# Fitting a minibinder to a cupin surface

A binder for this site on a putative cupin superfamily protein from Pseudomonadota faces a mixed chemical problem. Acidic strands lie beside a loop of prolines and aromatic rings, and the chain ends in a basic tail. One small protein has to cover the nonpolar surface while accommodating charges of both signs.

Target sequence: MPTRLCRAAALTAALILTSTAYGEVIKPIKSSRAEIAGAIFSKPGVSVEHGPDGTSSTDAPVHTSADGAFQTGMYKSGPFREEIAASPGFPYEEFLYFVSGGVRLTSSDGSSMTVRAGESVTIPKGWSGVFETKGYTKIYVIYDAAAASRK

Starting binder, 74 residues with two helices: QKLSLRAQILAELLKIANALNAIVVSIKKILEDLIENAESEKNLKKYEKAMEKLRKIVDIVEKFLSAVKKGYLH

Backbone model:
């Protein structure tokens, strides 16, 4: 191969890497007061699911880290009851802040708590029990270490 | 009272997805070691080709596990 072609390819690769590094500024992502109040769910990229009993849920993801382990977003749901089996249990760490509505959580030993709007709860990975709601809107943060190990 | 059918299905799917993930991570680690310690260019090319195929399988497993975990996004 000609030496000039090899040098040109190396210079092109270096320029692309340099341009990418300078041209891609990592910026914070704000969720405004209006978005938190519900406007985020009207944006492109939301996912709507319909349950068999006519209930619905909407997921509005905000950020997922490159390795997939860290996720933030908002989520809203109508009424539902979900049982989470002990083996293997809840599959990730989740922080939930309730903007509206709330949830009743009953752990496997029968203990329970109610988390209401303006309150937060952290559900550790491996939790089992019952998640019951008459509907809610939440801000969520998820950490899933297993996602990182695949990458 | 017994778990709902939905809870049982999600738990079993999650067990399957976790097992598949463990298998592909283990194979990836083995191939990385083989590539690092390859004794010939022929063997190195063979292992790198296997790694390329493994990456496609890892992508499928990741999508499956992600889909199962979305059942728990509540």
């Amino acid at each position: 191969m000609p030496t000039r072609l090899c040098r040109a390819a190396a210079l092109t690769a270096a320029l692309i890497l340099t341009s990418t590094a300078y041209g891609e500024v990592i910026k914070p992502i704000k969720s405004s007061r209006a978005e938190i109040a519900g406007a985020i769910f009207s944006k492109p990229g939301v996912s709507v699911e319909h349950g068999p009993d006519g209930t619905s849920s909407t997921d509005a993801p905000v950020h997922t880290s490159a390795d997939g382990a860290f996720q933030t977003g908002m989520y809203k749901s109508g009424p539902f009851r979900e049982e989470i089996a002990a083996s293997p249990g809840f599959p990730y760490e989740e922080f939930l802040y309730f903007v509206s509505g709330g949830v009743r959580l009953t752990s496997s030993d029968g203990s329970s708590m109610t988390v209401r709007a303006g309150e937060s709860v952290t559900i550790p990975k491996g939790w089992s029990g019952v998640f019951e709601t008459k509907g809610y809107t939440k801000i969520y943060v998820i950490y899933d270490a297993a996602a990182a190990s695949r990458k | 009272q017994k778990l709902s059918l939905r809870a049982q299905i999600l738990a079993e799917l999650l067990k399957i997805a976790n097992a598949l993930n463990a298998i592909v991570v283990s194979i990836k680690k083995i191939l990385e070691d083989l590539i690092e310690n390859a004794e010939s260019e022929k063997n190195l090319k063979k292992y790198e080709k296997a790694m390329e195929k493994l990456r496609k399988i890892v992508d499928i497993v990741e999508k499956f596990l992600s889909a199962v975990k979305k059942g728990y996004l509540h």

The structures and binding outcomes here all come from computation, and none has been measured. Each trial alters the running best and is compared with it.

## The binder's ends and helices

Trial 1 makes Arg55Met + Leu73Arg. Binder Arg55, on helix 2, has no steady target contact, while Leu73, in the closing loop, hydrogen-bonds through its backbone to target Tyr92. If built, would this variant bind better than the start?

Prediction: Most likely, yes, and both changes carry forward. Met55 finds no steady partner either, Arg73 only grazes target Tyr75, and binder Lys28 loses its hydrogen bond to the backbone of target Lys151. These contacts do not explain the gain, and neither change can be credited alone.

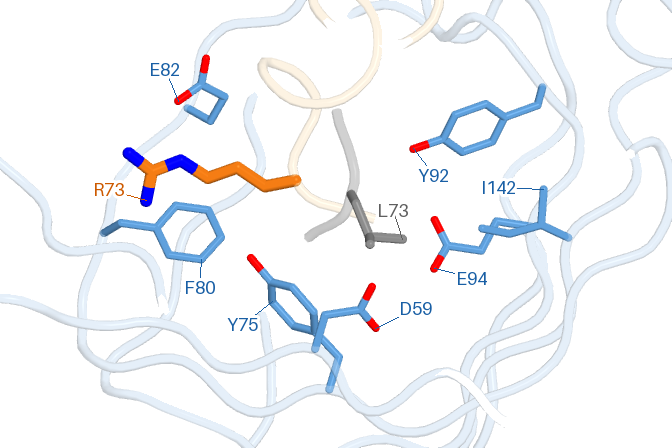
Leu73Arg near target Tyr75, Glu82 and Tyr92, with the old side chain gray, the new one orange and target residues blue. These views use one predicted model apiece and draw its polar contacts as dashes; the discussion ignores those that don't recur across predictions.

Trial 2 makes Lys28Tyr on helix 1, where the lysine lightly touches target Arg150 and Lys151. Is this a help, a hindrance or neither?

Prediction: A large hindrance. The variant cannot be placed reliably on the target. A rigid ring may suit this edge less well than a flexible lysine.

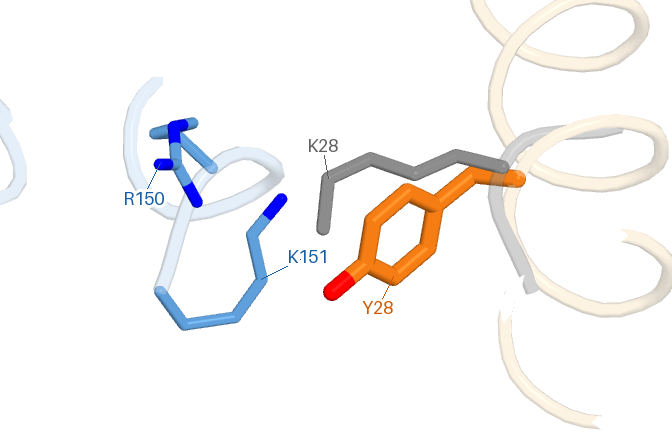
Lys28Tyr, laid onto the earlier design's pose, beside target Arg150 and Lys151.

Trial 3 makes Ser4Lys + Asn18Phe. Binder Ser4, in the opening loop, hydrogen-bonds to target Glu83 through backbone and side chain, and Asn18 on helix 1 grazes target Pro88. Should we expect a stickier binder?

Prediction: No, about equally sticky. Phe18 rests against target Pro88, Pro91, Lys125 and Ala146, but Lys4 keeps neither hydrogen bond, and binder Leu3 and Lys15 lose their packing. Gains and losses may cancel, and neither change is kept.

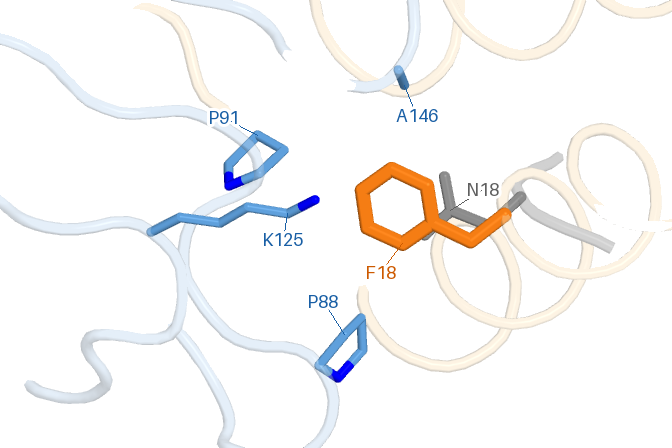
Asn18Phe with target Pro88, Pro91, Lys125 and Ala146.

## Around the target's proline loop

Trial 4 makes Tyr72Gly in the closing loop, where the tyrosine lies against target Ile84, Phe90 and Pro91. Would this variant beat the running best?

Prediction: Probably not; it would fall far short. No dependable binding arrangement emerges. Glycine removes a ring that covered three nonpolar residues and probably also loosens the loop.

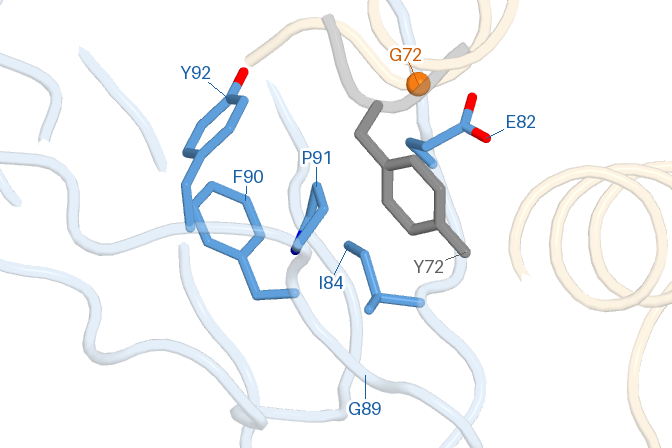
Tyr72Gly with target Ile84, Phe90 and Pro91.

Trial 5 makes Ala11Ser on helix 1, where the alanine brushes target Ala85, Ser87 and Pro88. What is the verdict: help, hindrance or neither?

Prediction: Neither, really, so alanine stays. Ser11 hydrogen-bonds to the backbone of target Ser87, while binder Lys15 stops packing against that residue. The new bond may only repay the cost of taking a hydroxyl out of water.

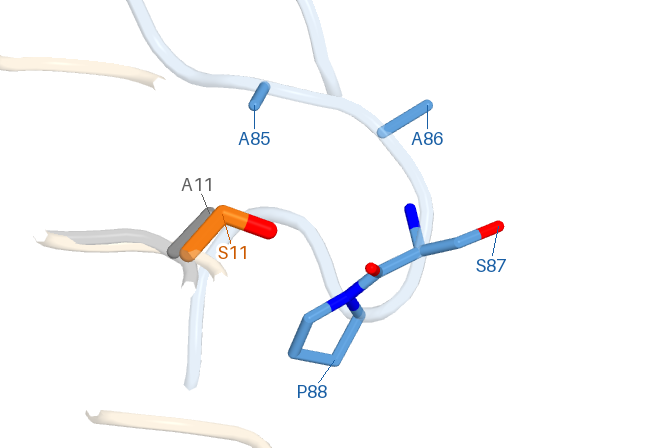
Ala11Ser with target Ala85, Ser87 and Pro88.

Trial 6 makes Leu14Arg on helix 1, where the leucine sits against target Pro88 and Pro91. Is the binder predicted to become stickier?

Prediction: No, less sticky, and its position on the target becomes uncertain. Proline rings offer a nonpolar surface, which probably gives a charged side chain little in return for shedding water.

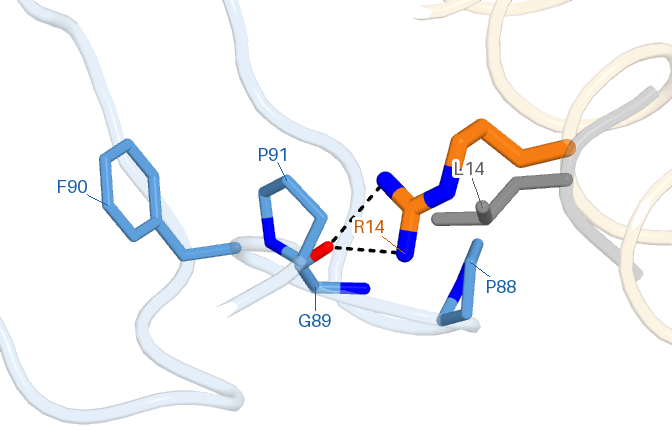
Leu14Arg with target Pro88, Phe90 and Pro91.

Trial 7 makes Lys15Phe on helix 1, where the lysine lies along target Ser87 and Pro88. Once built, would this variant outdo the running best?

Prediction: Most likely, yes, and Phe15 carries forward. The ring only skims target Pro88. Elsewhere, binder Arg73 gains packing with target Glu82, and binder His74 packs and hydrogen-bonds with target Glu94, although binder Tyr72 loses its packing with target Phe90. The benefit may be indirect, through a shift in how the binder sits.

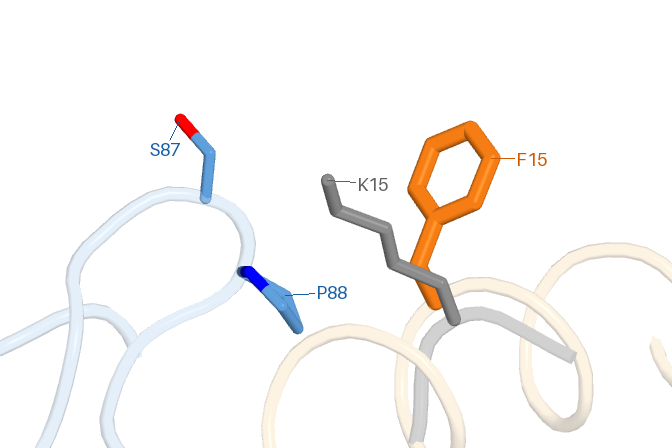
Lys15Phe with target Ser87 and Pro88.

## The target's basic tail and acidic strands

Trial 8 makes Lys28Arg, replacing the helix 1 lysine that brushes target Arg150 and Lys151. Would that help binding, hinder it or do neither?

Prediction: It would hinder. Arg28 only grazes target Arg150, which gains a salt bridge to binder Glu62 but loses a hydrogen bond to binder Asn21. Keeping the charge is not enough, and the tyrosine and arginine results together suggest that broad side-chain ends fit poorly here.

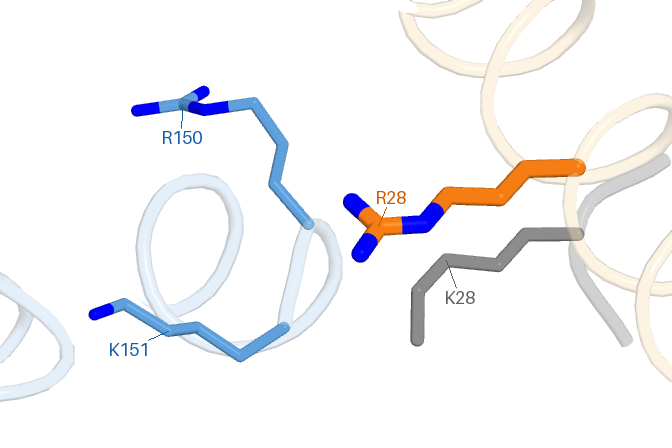
Lys28Arg with target Arg150 and Lys151.

Trial 9 makes Leu3Val in the opening loop, where the leucine rests on target Ala85. Does the modelled binder get stickier?

Prediction: No, about equally sticky, and leucine stays. The shorter valine makes only glancing contact with target Glu83 and Ala85, which suggests that close packing here contributes little.

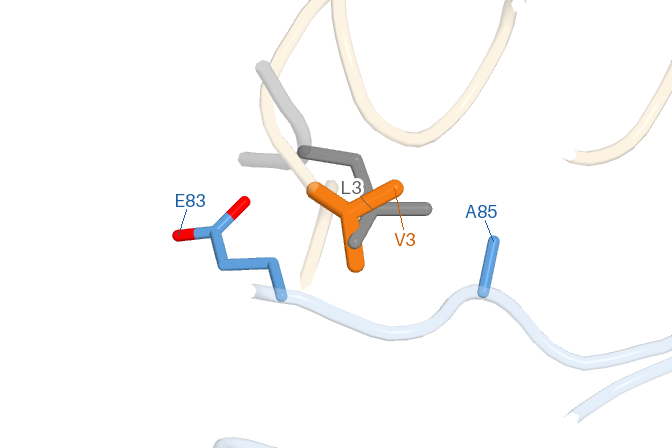
Leu3Val with target Glu83 and Ala85.

Trial 10 makes Leu65Asp on helix 2, where the leucine just reaches target Ala146 and Arg150. Would this variant bind better than the running best?

Prediction: Most likely, yes, and Asp65 carries forward. It packs against target Arg150 and forms a salt bridge with it. That attraction appears to outweigh repulsion from nearby target Asp144.

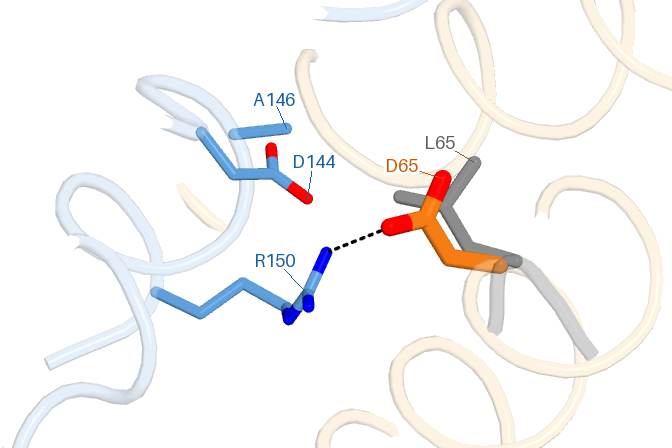
Leu65Asp with target Asp144, Ala146 and Arg150.

Trial 11 makes Arg73Lys in the closing loop. The arginine now lies against target Phe80 and Glu82, forms a salt bridge with the latter and hydrogen-bonds to the backbone of target Arg81. Is the swap a help, a hindrance or neither?

Prediction: Neither, really, so arginine stays. Lys73 lies against target Asp59 and Tyr75 and pairs with the aspartate's charge. Binder His74 trades contacts with target Phe90, Tyr92 and Glu94 for packing against target Phe80 and Glu82. This acidic region seems to offer a positive side chain more than one partner.

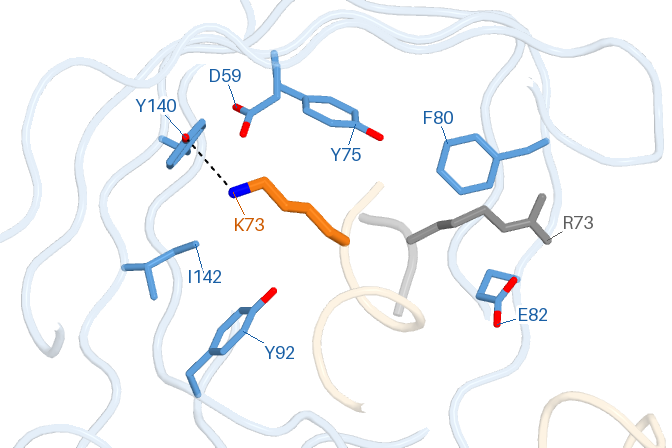
Arg73Lys with target Asp59, Tyr75, Phe80 and Glu82.

Trial 12 makes Ala7Leu + Val25Phe, both on helix 1. Ala7 sits against target Glu83, and Val25 against target Ser149 and Arg150. Is the result expected to be stickier?

Prediction: No, far less sticky. Leu7 spreads onto target Glu82, but binder Ser4 loses both hydrogen bonds to target Glu83. Phe25 packs only against target Ser149, which loses its hydrogen bond to binder Asn21. Extra bulk may push polar partners apart at either site, and the two effects cannot be separated.

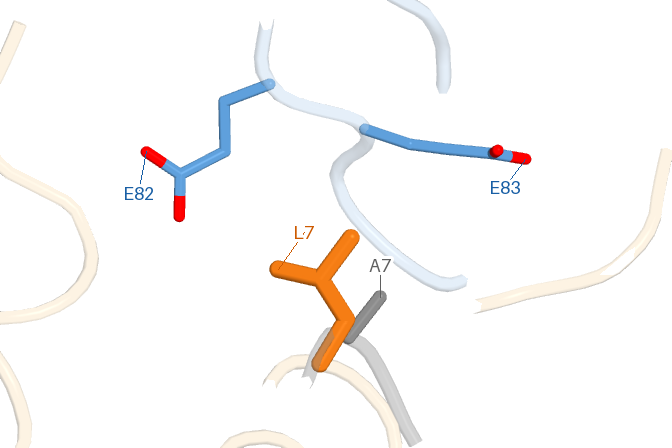
Ala7Leu with target Glu82 and Glu83.

Trial 13 makes His74Arg at the binder's C-terminus. The histidine packs against target Phe90 and Glu94 and hydrogen-bonds to target Tyr92, Glu94 and Lys138, while its backbone bonds to target Tyr136 and Lys138. Would the variant beat the running best?

Prediction: Probably not; they would be even, and histidine stays. Arg74 keeps the backbone bonds and the bond to target Tyr92, and forms a salt bridge with target Glu94. Repulsion from target Lys138 may offset that gain.

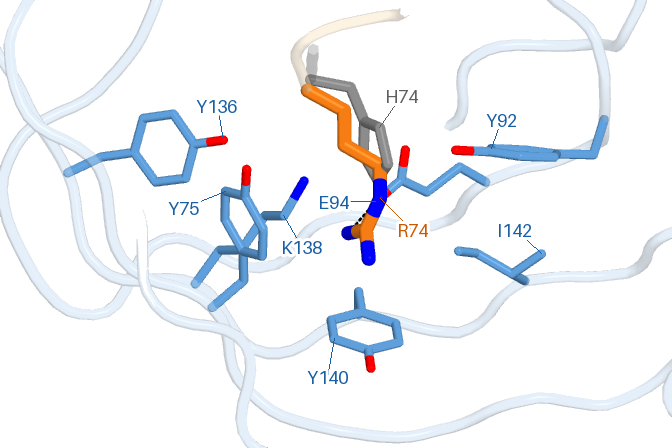
His74Arg with target Tyr92, Glu94, Tyr136 and Lys138.

Trial 14 makes Glu62Gly on helix 2, where the glutamate leans on target Arg150 and forms a salt bridge with target Lys151. What is your verdict: help, hindrance or neither?

Prediction: A help, and Gly62 carries forward. It has no salt bridge and scarcely meets target Arg150, so the contacts do not explain the gain. Glycine usually destabilizes a helix, but removing a negative charge one turn from binder Asp65 might compensate.

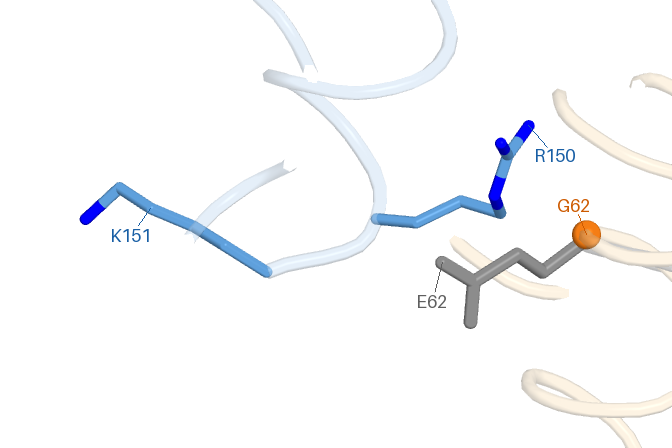
Glu62Gly with target Arg150 and Lys151.

Trial 15 makes Asp65Leu on helix 2, where the aspartate packs and pairs with target Arg150, close to target Asp144. Should restoring leucine make the modelled binder stickier?

Prediction: No, far less sticky. Leu65 only brushes target Ala146 and Arg150, and binder Arg73 loses its bond to the backbone of target Arg81. Together with trial 10, this suggests that the charge pair at position 65 matters.

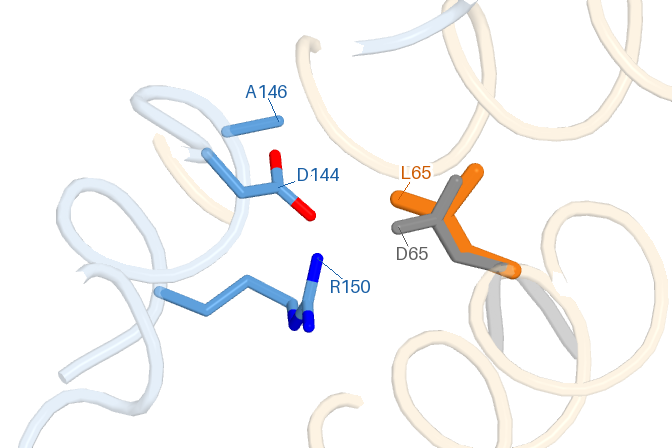
Asp65Leu with target Asp144, Ala146 and Arg150.

## Along the face of helix 1

Trial 16 makes Ala7Phe + Glu41Arg. Binder Ala7 rests on target Glu83, while Glu41 on helix 2 has no lasting target contact. If built, would this variant outdo the running best?

Prediction: Probably not; it would fall short. Phe7 covers target Glu82, Glu83 and Ile84, but binder Ser4 loses both hydrogen bonds to target Glu83. The same loss in trial 12 points to crowding at position 7, though neither trial isolates it.

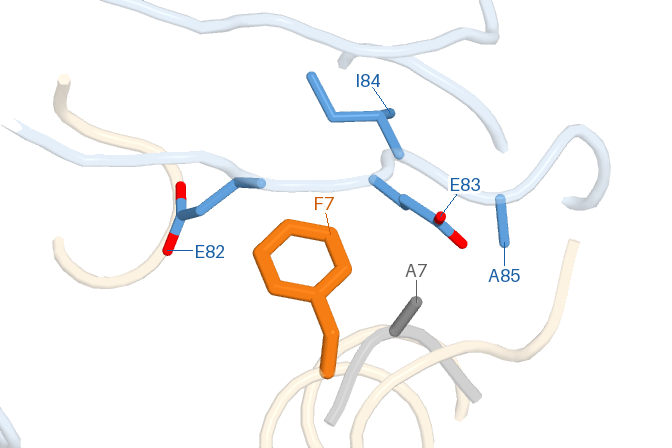
Ala7Phe with target Glu82, Glu83 and Ile84.

Trial 17 makes Ala11Leu, replacing the helix 1 alanine that lightly meets target Ala85, Ser87 and Pro88. Would this help, hinder or do neither?

Prediction: It would hinder greatly. Leu11 packs against target Ala85, but binder Arg73 loses its bond to target Arg81, and binder His74 loses contacts with target Phe90 and Tyr92. Since serine is tolerated, size is the likely problem: leucine may wedge the binder out of position.

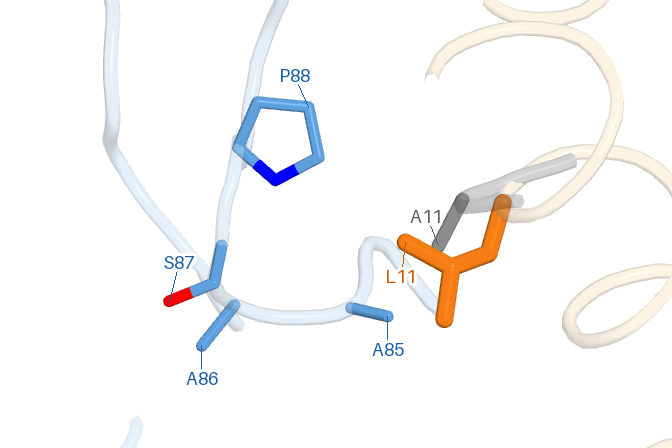
Ala11Leu with target Ala85, Ser87 and Pro88.

Trial 18 makes Leu14Phe + Glu36Asp, both on helix 1. Leu14 covers target Pro88 and Pro91, and binder Glu36 has no steady target partner. Do we expect a stickier binder?

Prediction: No, less sticky. Phe14 covers the same prolines and Asp36 still lacks a partner, while binder Arg73 loses its bond to the backbone of target Arg81. The ring may fit less well than leucine, or aspartate may weaken the helix.

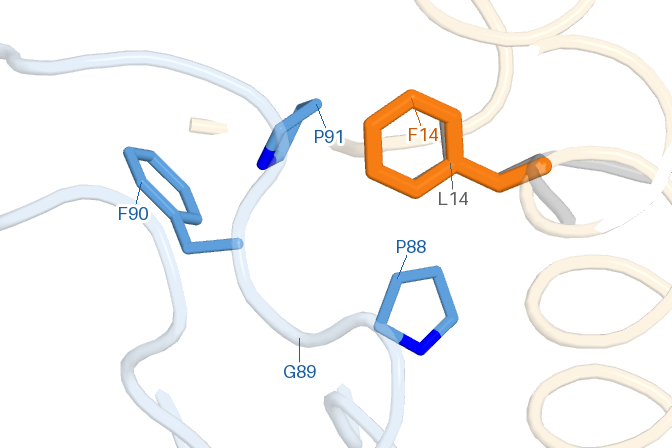
Leu14Phe with target Pro88, Phe90 and Pro91.

Trial 19 makes Phe15Tyr + Val61Asp. Binder Phe15 skims target Pro88, and Val61 on helix 2 just reaches target Arg150. Would this variant beat the running best?

Prediction: Probably not; it would fall far short. There is no reliable placement from which to read contacts. The added hydroxyl or the new charge may be costly to bury, but neither can be blamed alone.

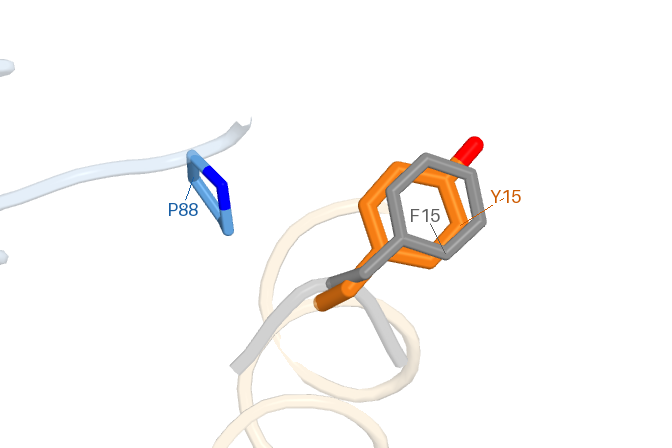
Phe15Tyr, laid onto the earlier design's pose, beside target Pro88.

## The whole interface

The overall best is the design from trial 14, carrying Lys15Phe + Arg55Met + Glu62Gly + Leu65Asp + Leu73Arg. It is predicted to bind far better than the start, and its interface is modelled with confidence.

Its sequence: QKLSLRAQILAELLFIANALNAIVVSIKKILEDLIENAESEKNLKKYEKAMEKLMKIVDIVGKFDSAVKKGYRH

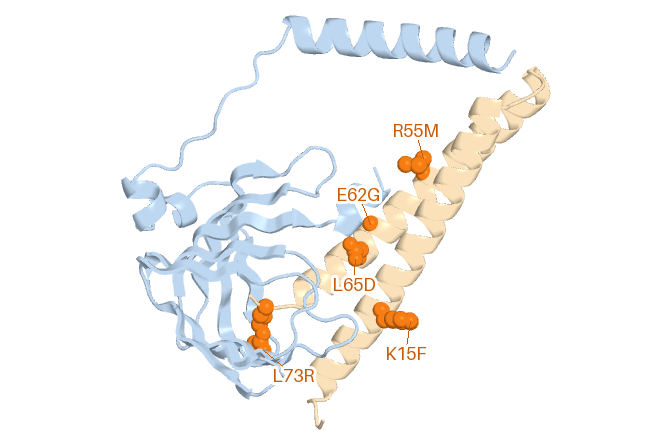
The whole final complex, with the target pale blue, the binder pale orange and side chains that differ from the start as orange spheres.

At the target's proline loop, the predictions favor nonpolar cover: binder Leu14 over target Pro88 and Pro91, and binder Tyr72 over target Ile84 and Pro91. They also prefer phenylalanine to lysine at binder position 15. Position 11 calls for a small side chain, and so probably does position 7, where alanine leaves binder Ser4 able to bond with target Glu83.

At the basic tail, they favor binder Asp65 paired with target Arg150, glycine over glutamate at binder position 62, and lysine at 28, with binder Asn21 and Val25 in contact alongside. Toward the acidic strands, they accept arginine or lysine at binder position 73 and histidine or arginine at 74.

The predictions argue against arginine at binder position 14, removing the ring at 72, leucine at 11 or 65, and tyrosine or arginine at 28. They also suggest caution with any added bulk that gains local packing at the expense of existing hydrogen bonds.